# Mutations in a nanobody designed against an SprT-like domain

The target was an SprT-like domain-containing protein from an unclassified Septimatrevirus.

Target sequence: MLTKLRNYRTIVAYKKGVSTMQHPDDVQYFERLRAIGFEIAKANNIRCLVIEPKRRAGGAYGLAYLSECRISIEVRGKELMRDGGEWAKNRYRHACNLHTLAHELAHLQEHQTHGKTGHGPRFRTYETALLAAVMQLDATSPH

Starting nanobody, numbered sequentially along the chain: EVQLVESGGGVVQPGGSLRLSCVASRITVGDDWMAWYRQTPGNQRDWLATILPSGGTVYADSVKGRFTVSRDNAKNTVYLQMNSLRPEDTALYYCRDFDYGYWGQGTLVTVSS

Structure prediction before any mutation:
Amino acid sequence: MLTKLRNYRTIVAYKKGVSTMQHPDDVQYFERLRAIGFEIAKANNIRCLVIEPKRRAGGAYGLAYLSECRISIEVRGKELMRDGGEWAKNRYRHACNLHTLAHELAHLQEHQTHGKTGHGPRFRTYETALLAAVMQLDATSPH
Amino acid sequence: EVQLVESGGGVVQPGGSLRLSCVASRITVGDDWMAWYRQTPGNQRDWLATILPSGGTVYADSVKGRFTVSRDNAKNTVYLQMNSLRPEDTALYYCRDFDYGYWGQGTLVTVSS
């Protein structure tokens, strides 16, 4: 387990050439979140230029950089995932990540529409609408 | 492993009502986002309603006012009360948990004269 990250980076770099990125599954998962986020932003006329992973843990799971039209999302895995991972089909707290995505996009939307953003009733209206859109988009992918 | 088991589907006339149930095991429905979806052959699954841990609910426009999602934490069960049913509501209905990503096997609702 302690050598997994080093071996993983080597394998990824070898297969993809110059890549020194994290585990391919984490990259693939974040690309899915990014795609959902950009699609929702487009459908709701939200100017969002960047959706990026949040590299450091902190009090907030996401951030909205209002002047830059940029959001960052900390991808959450469940720390309570047991050995073997059988309680979930994926390695991530997907609801938490989708909520963070909708939450940060709602900040962009409220700010771009009204010149400011907070966590009042107006924000909650935007957040609820974006969450509904995320739920629909996430569930409609053919497999 | 998590299991979600839907029940309550059946045949009903237009204008009728049905109540669907989703019993969960190995997760606590009150701590998760629990949702109902439906699917017709050859089409994408459509989101219908979600109940949040807070008890708050969110509905798709197509069912708002006709469908009600609720839960009973003591029975670890989520419900979908469906009223004023229409032929267009004929579908396979699924329960989903968001945190762990599981789906039930579905329960069939047929609205037909």

All structures and effects on binding described here were predicted by computer rather than measured.

## F98W/D99I

The starting nanobody served as the reference, the best design so far. In its CDR3, F98 lay against target A95, L98 and M135, and D99 formed a salt bridge with target R93. With F98W/D99I, predicted affinity slipped. No reliable complex emerged, perhaps because isoleucine could not pair with arginine or tryptophan was too bulky.

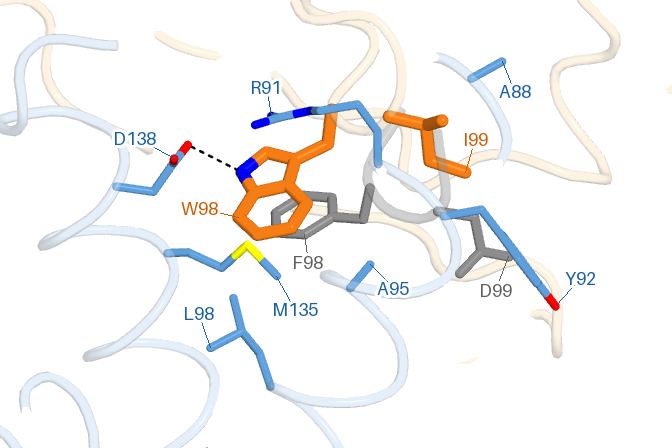
F98W/D99I near target A95, L98 and M135, with old side chains gray, new ones orange and target residues blue. Throughout, dashed lines are the polar contacts of just the one model drawn; the text goes by what most predictions agree on, which may be fewer bonds.

## W33F/D99Y

W33, in CDR1, covered target A95, H99, L131 and M135, while D99 paired with target R93. The W33F/D99Y binder was predicted to hold the target less well than the reference. Its placement was uncertain, and either the smaller ring or the lost charge could have been responsible.

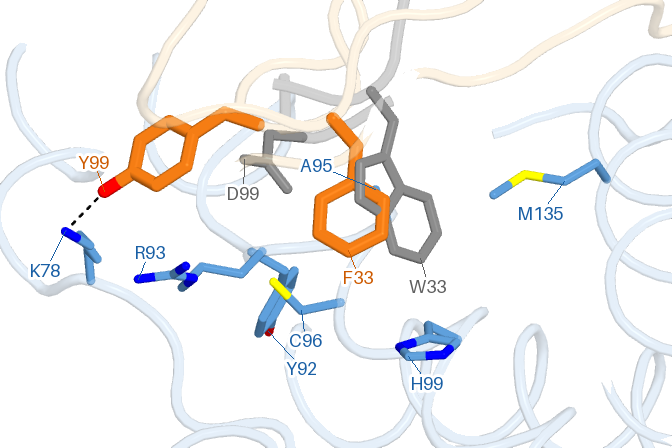
W33F/D99Y near target R93, A95, H99 and M135.

## D32E/G101R

Neither D32 in CDR1 nor G101 in CDR3 touched the target consistently. D32E/G101R was a large predicted gain and became the reference. E32 still had no stable partner, and R101 only grazed target H143. The binder shifted, giving up hydrogen bonds from framework residues Y37, R45 and W47 to target M135 and Q136. The new side chains' contacts did not explain the gain.

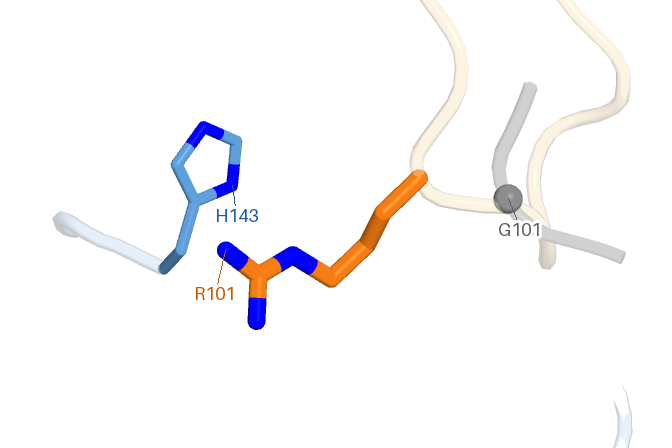
G101R beside target H143, with the old binder laid onto the new pose.

## D99F/Y100F

D99 now rested against target R93 and H94 and hydrogen-bonded to the backbone of H94 and A95. Its neighbor Y100 contacted target M81 and W87. The computed binding of D99F/Y100F was judged far worse, and no dependable pose remained. Phenylalanine could not accept the aspartate's hydrogen bonds, a plausible cause.

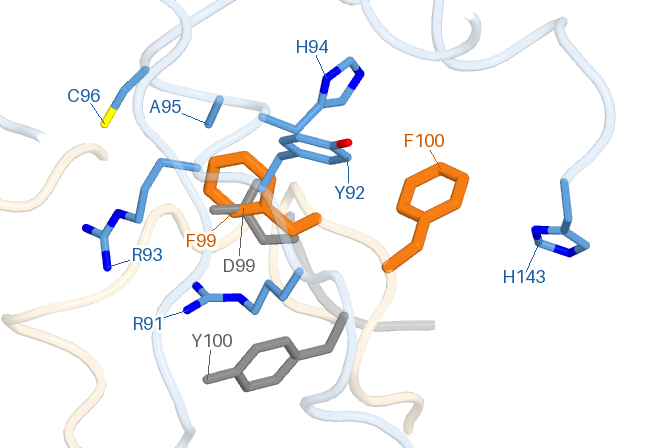
D99F/Y100F, laid onto the earlier pose, near target R91, R93, H94 and A95.

## L52Q/F98E

L52, in CDR2, brushed target H99, and F98 occupied the patch formed by target A95, L98 and M135. L52Q/F98E sharply diminished predicted affinity. The binder could not be placed reliably, possibly because a carboxylate on that nonpolar patch would shed water without compensation.

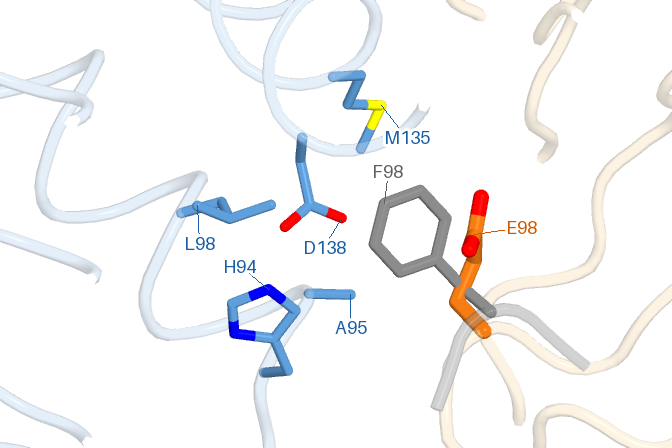
F98E, laid onto the earlier pose, near target A95, L98, M135 and D138.

## L52D/Y100N

These mutations replaced L52, at the edge of target H99, and Y100, which leaned on target M81 and W87. Modelled binding improved, and L52D/Y100N became the reference. D52 had no lasting contact and N100 just reached target R91, but binder E32 gained a salt bridge to target R93. The benefit may have been indirect, and the aromatic ring at 100 appeared dispensable.

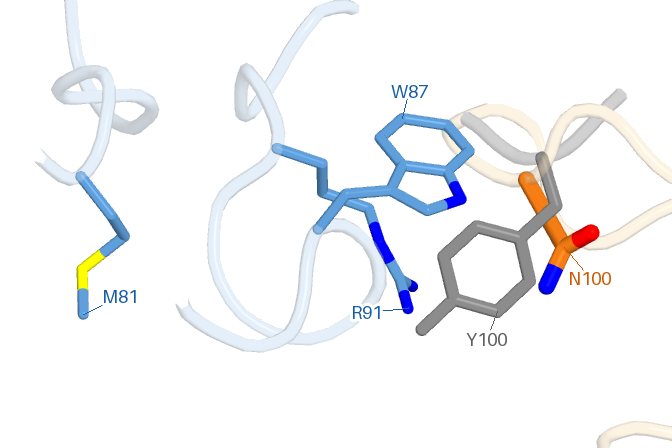
Y100N with target M81, W87 and R91.

## W33F/R101G

W33 lay on target A95, C96, H99 and M135, whereas R101 had no regular partner. Under W33F/R101G, predicted affinity fell. The binder moved, and F33 met target R93, A95 and C96 but not H99 or M135. Binder Y37 regained its hydrogen bond to the target M135 backbone, while the E32 salt bridge and contacts from W47 and T50 were lost. Either mutation might have driven the rearrangement.

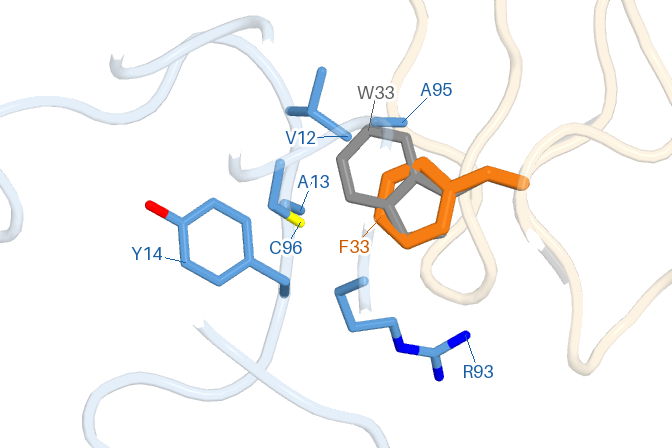
W33F near target R93, A95 and C96, with the old binder laid onto the new pose.

## W33Y/D99I

W33 spanned target A95, C96, H99 and M135. D99 combined a salt bridge to target R93 with hydrogen bonds to the backbone of H94 and A95. The W33Y/D99I binder was expected to attach far more weakly than the reference, and it had no credible pose. Isoleucine could supply none of those polar interactions, although the tyrosine's part was not isolated.

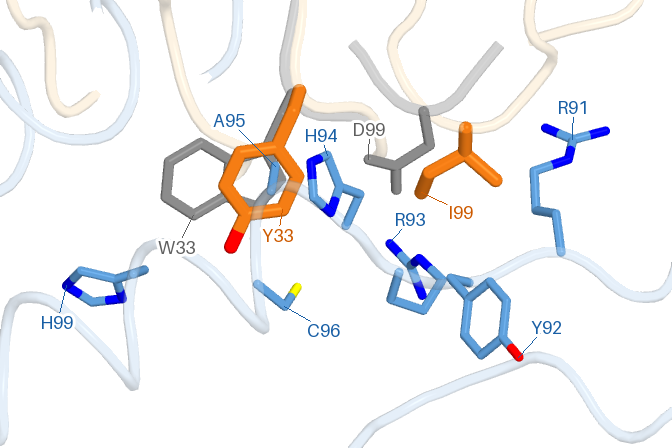
W33Y/D99I, laid onto the earlier pose, near target R93, H94, A95 and H99.

## T50I/D99I

T50, in CDR2, touched target M135, and D99 engaged target R93, H94 and A95. T50I/D99I was a heavy predicted loss, with no trustworthy complex. Isoleucine would ordinarily suit a methionine neighbor, so suspicion fell on the recurring removal of D99.

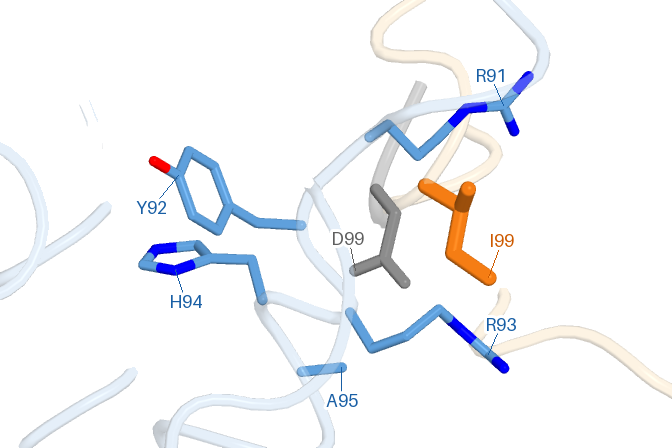
D99I, laid onto the earlier pose, near target R93, H94 and A95.

## V58E/D99N

V58, in CDR2, sat against target L131 and A132, while D99 held target R93 and the adjoining backbone. Predicted binding of V58E/D99N was rated much poorer, and the pose was unresolved. Asparagine kept the shape of aspartate without its charge, but glutamate also brought a charge to a nonpolar surface. Either could have been costly.

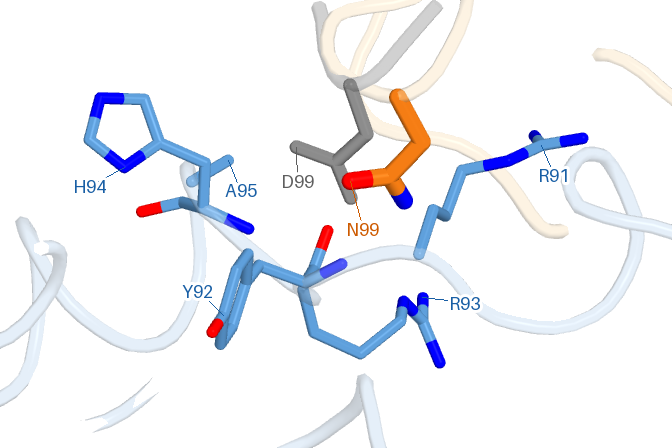
D99N, laid onto the earlier pose, near target R93, H94 and A95.

## F98Y/D99G

F98 contacted target H94, A95, L98 and M135, next to the polar bonds of D99. F98Y/D99G greatly reduced expected affinity and left the docking uncertain. Glycine removed the carboxylate and may have loosened CDR3, while tyrosine added a hydroxyl at a largely hydrophobic site.

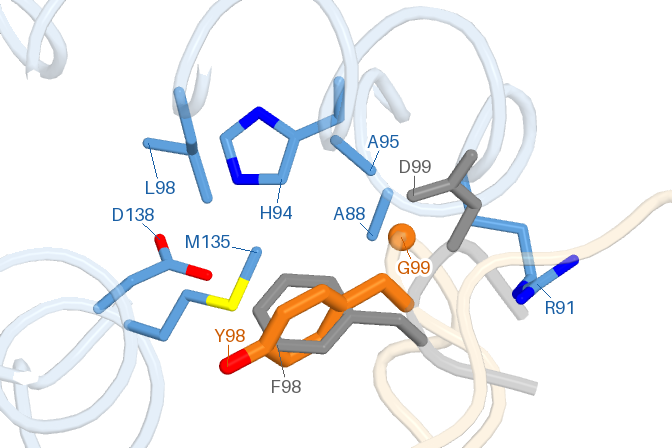
F98Y/D99G near target H94, A95, L98 and M135.

## Y59R/R101N

Y59, in CDR2, skimmed target A132, and R101 had no persistent contact. Modelled binding of Y59R/R101N was severely impaired. In a shifted pose, R59 grazed target T128, N101 lay on H143, and binder Y37 and Q44 engaged target M135, A139 and T140. These gains apparently did not offset losing the E32 salt bridge and the contacts of W33 with target M135 and W47 with target Q136.

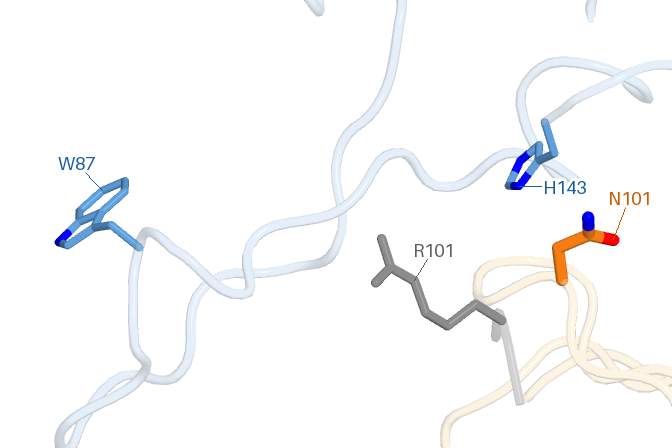
R101N with target W87 and H143.

## Y59A/D99T

Y59 made only a marginal contact with target A132, whereas D99 was bonded to target R93, H94 and A95. With Y59A/D99T, computed affinity dropped steeply and no convincing pose was found. Threonine could form hydrogen bonds but was neutral and branched, probably a poor substitute for the carboxylate.

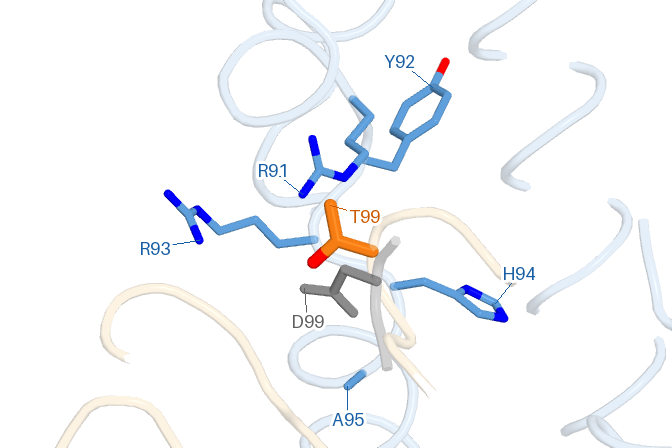
D99T near target R93, H94 and A95.

## W33F/R101H

W33 covered target A95, C96, H99 and M135, and R101 lacked a steady partner. The W33F/R101H binder was predicted to bind far less well than the reference. F33 again settled on target R93, A95 and C96, H101 met H94, and the E32 salt bridge disappeared. Every mutant replacing R101 had shifted and restored the hydrogen bond from binder Y37 to target M135. The arginine may therefore have favored the better orientation, though it was never changed alone.

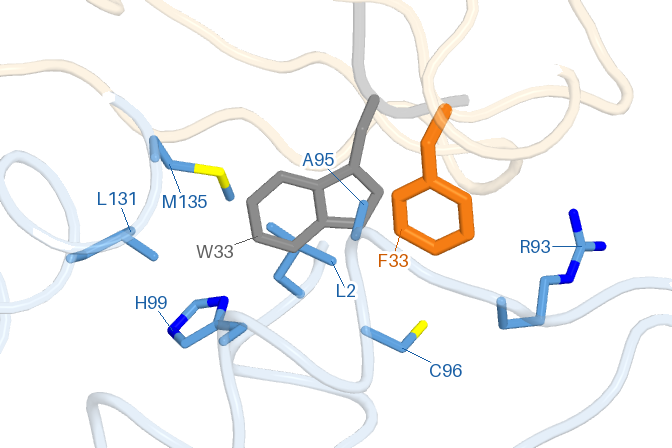
W33F near target R93, A95, C96 and H99.

## W33Y/D52L

W33 rested on target A95, C96, H99 and M135, while D52 had no consistent contact. W33Y/D52L was a predicted gain and became the reference. Y33 gave up M135 but kept the other three contacts and hydrogen-bonded to H99, and the restored L52 reached target L131. A hydroxyl beside histidine and a leucine beside leucine both made chemical sense, so neither could take sole credit. The result also pointed to D99I as the likelier liability in W33Y/D99I.

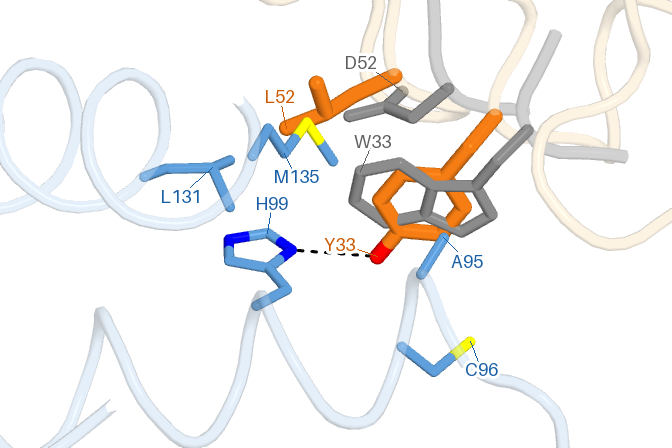
W33Y/D52L with target A95, C96, H99 and L131.

## Y33F/D99F

Y33 was hydrogen-bonded to target H99, and D99 to the backbone of target H94 and A95. Computed binding of Y33F/D99F was judged far weaker. No reliable pose survived, probably because both sets of hydrogen bonds had been removed together.

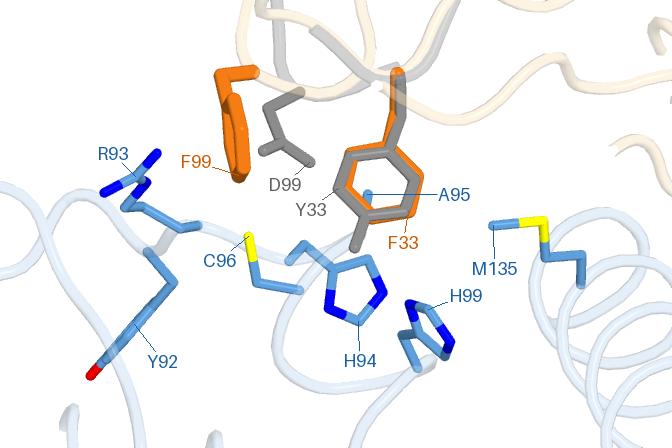
Y33F/D99F, laid onto the earlier pose, near target H94, A95 and H99.

## E32N/Y33F

E32 no longer had a stable partner in this reference, while Y33 touched target A95 and C96 and bonded to H99. E32N/Y33F lowered predicted affinity. N32 made no steady contact, and F33 kept the tyrosine's neighbors and added target M135 but lacked the hydrogen bond. This suggested a role for the hydroxyl, although the lost charge at 32 may also have mattered.

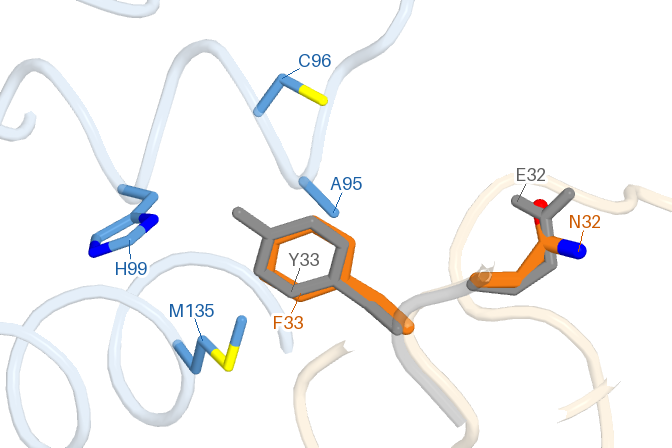
E32N/Y33F near target A95, C96, H99 and M135.

## L52H/Y59W

L52 lay against target L131, and Y59 brushed target A132. Modelled binding of L52H/Y59W was badly impaired, with no secure placement. Since position 52 had earlier tolerated aspartate, polarity alone seemed an unlikely cause, and the bulk of either new ring may have interfered.

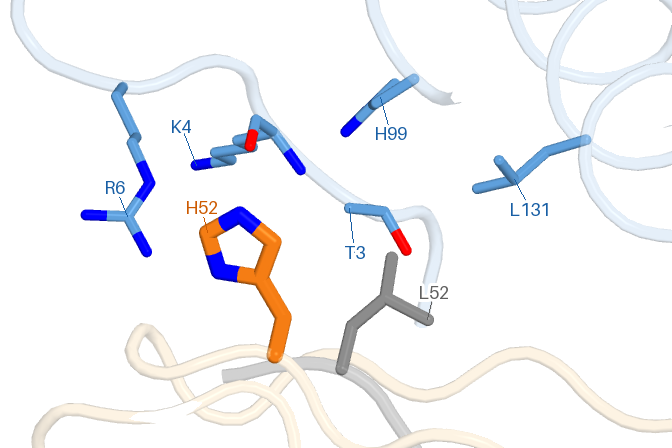
L52H near target H99 and L131.

## What the predictions favored

The best design was the reference established by W33Y/D52L. It differed from the start by D32E/W33Y/Y100N/G101R, had a confidently modelled interface and was predicted to bind far better.

Final sequence: EVQLVESGGGVVQPGGSLRLSCVASRITVGDEYMAWYRQTPGNQRDWLATILPSGGTVYADSVKGRFTVSRDNAKNTVYLQMNSLRPEDTALYYCRDFDNRYWGQGTLVTVSS

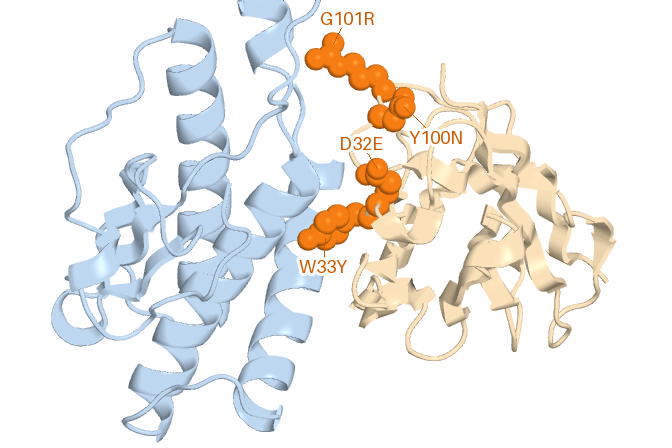
The final complex, with the target pale blue, the binder pale orange and side chains that differ from the start as orange spheres.

The predictions favored a nonpolar face against the target's helices, secured by a few polar bonds. Binder F98 covered target A95, L98 and M135, while W47, T50, L52 and V58 together contacted target L131, A132, M135 and Q136. Position 33 did best in a design with tyrosine, whose ring lay on target A95 and C96 and which hydrogen-bonded to H99. Position 99 appeared to need aspartate, set against target R93 and bonded to the backbone of H94 and A95. Every mutant lacking it lost a reliable pose, though each carried a second mutation.

The favored design also kept E32, N100 and R101, for reasons that direct contacts did not settle. The predictions argued against replacing D99 or R101, against phenylalanine at 33 and, more tentatively, against acidic residues at 58 and 98 or bulkier rings at 52, 59 and 98.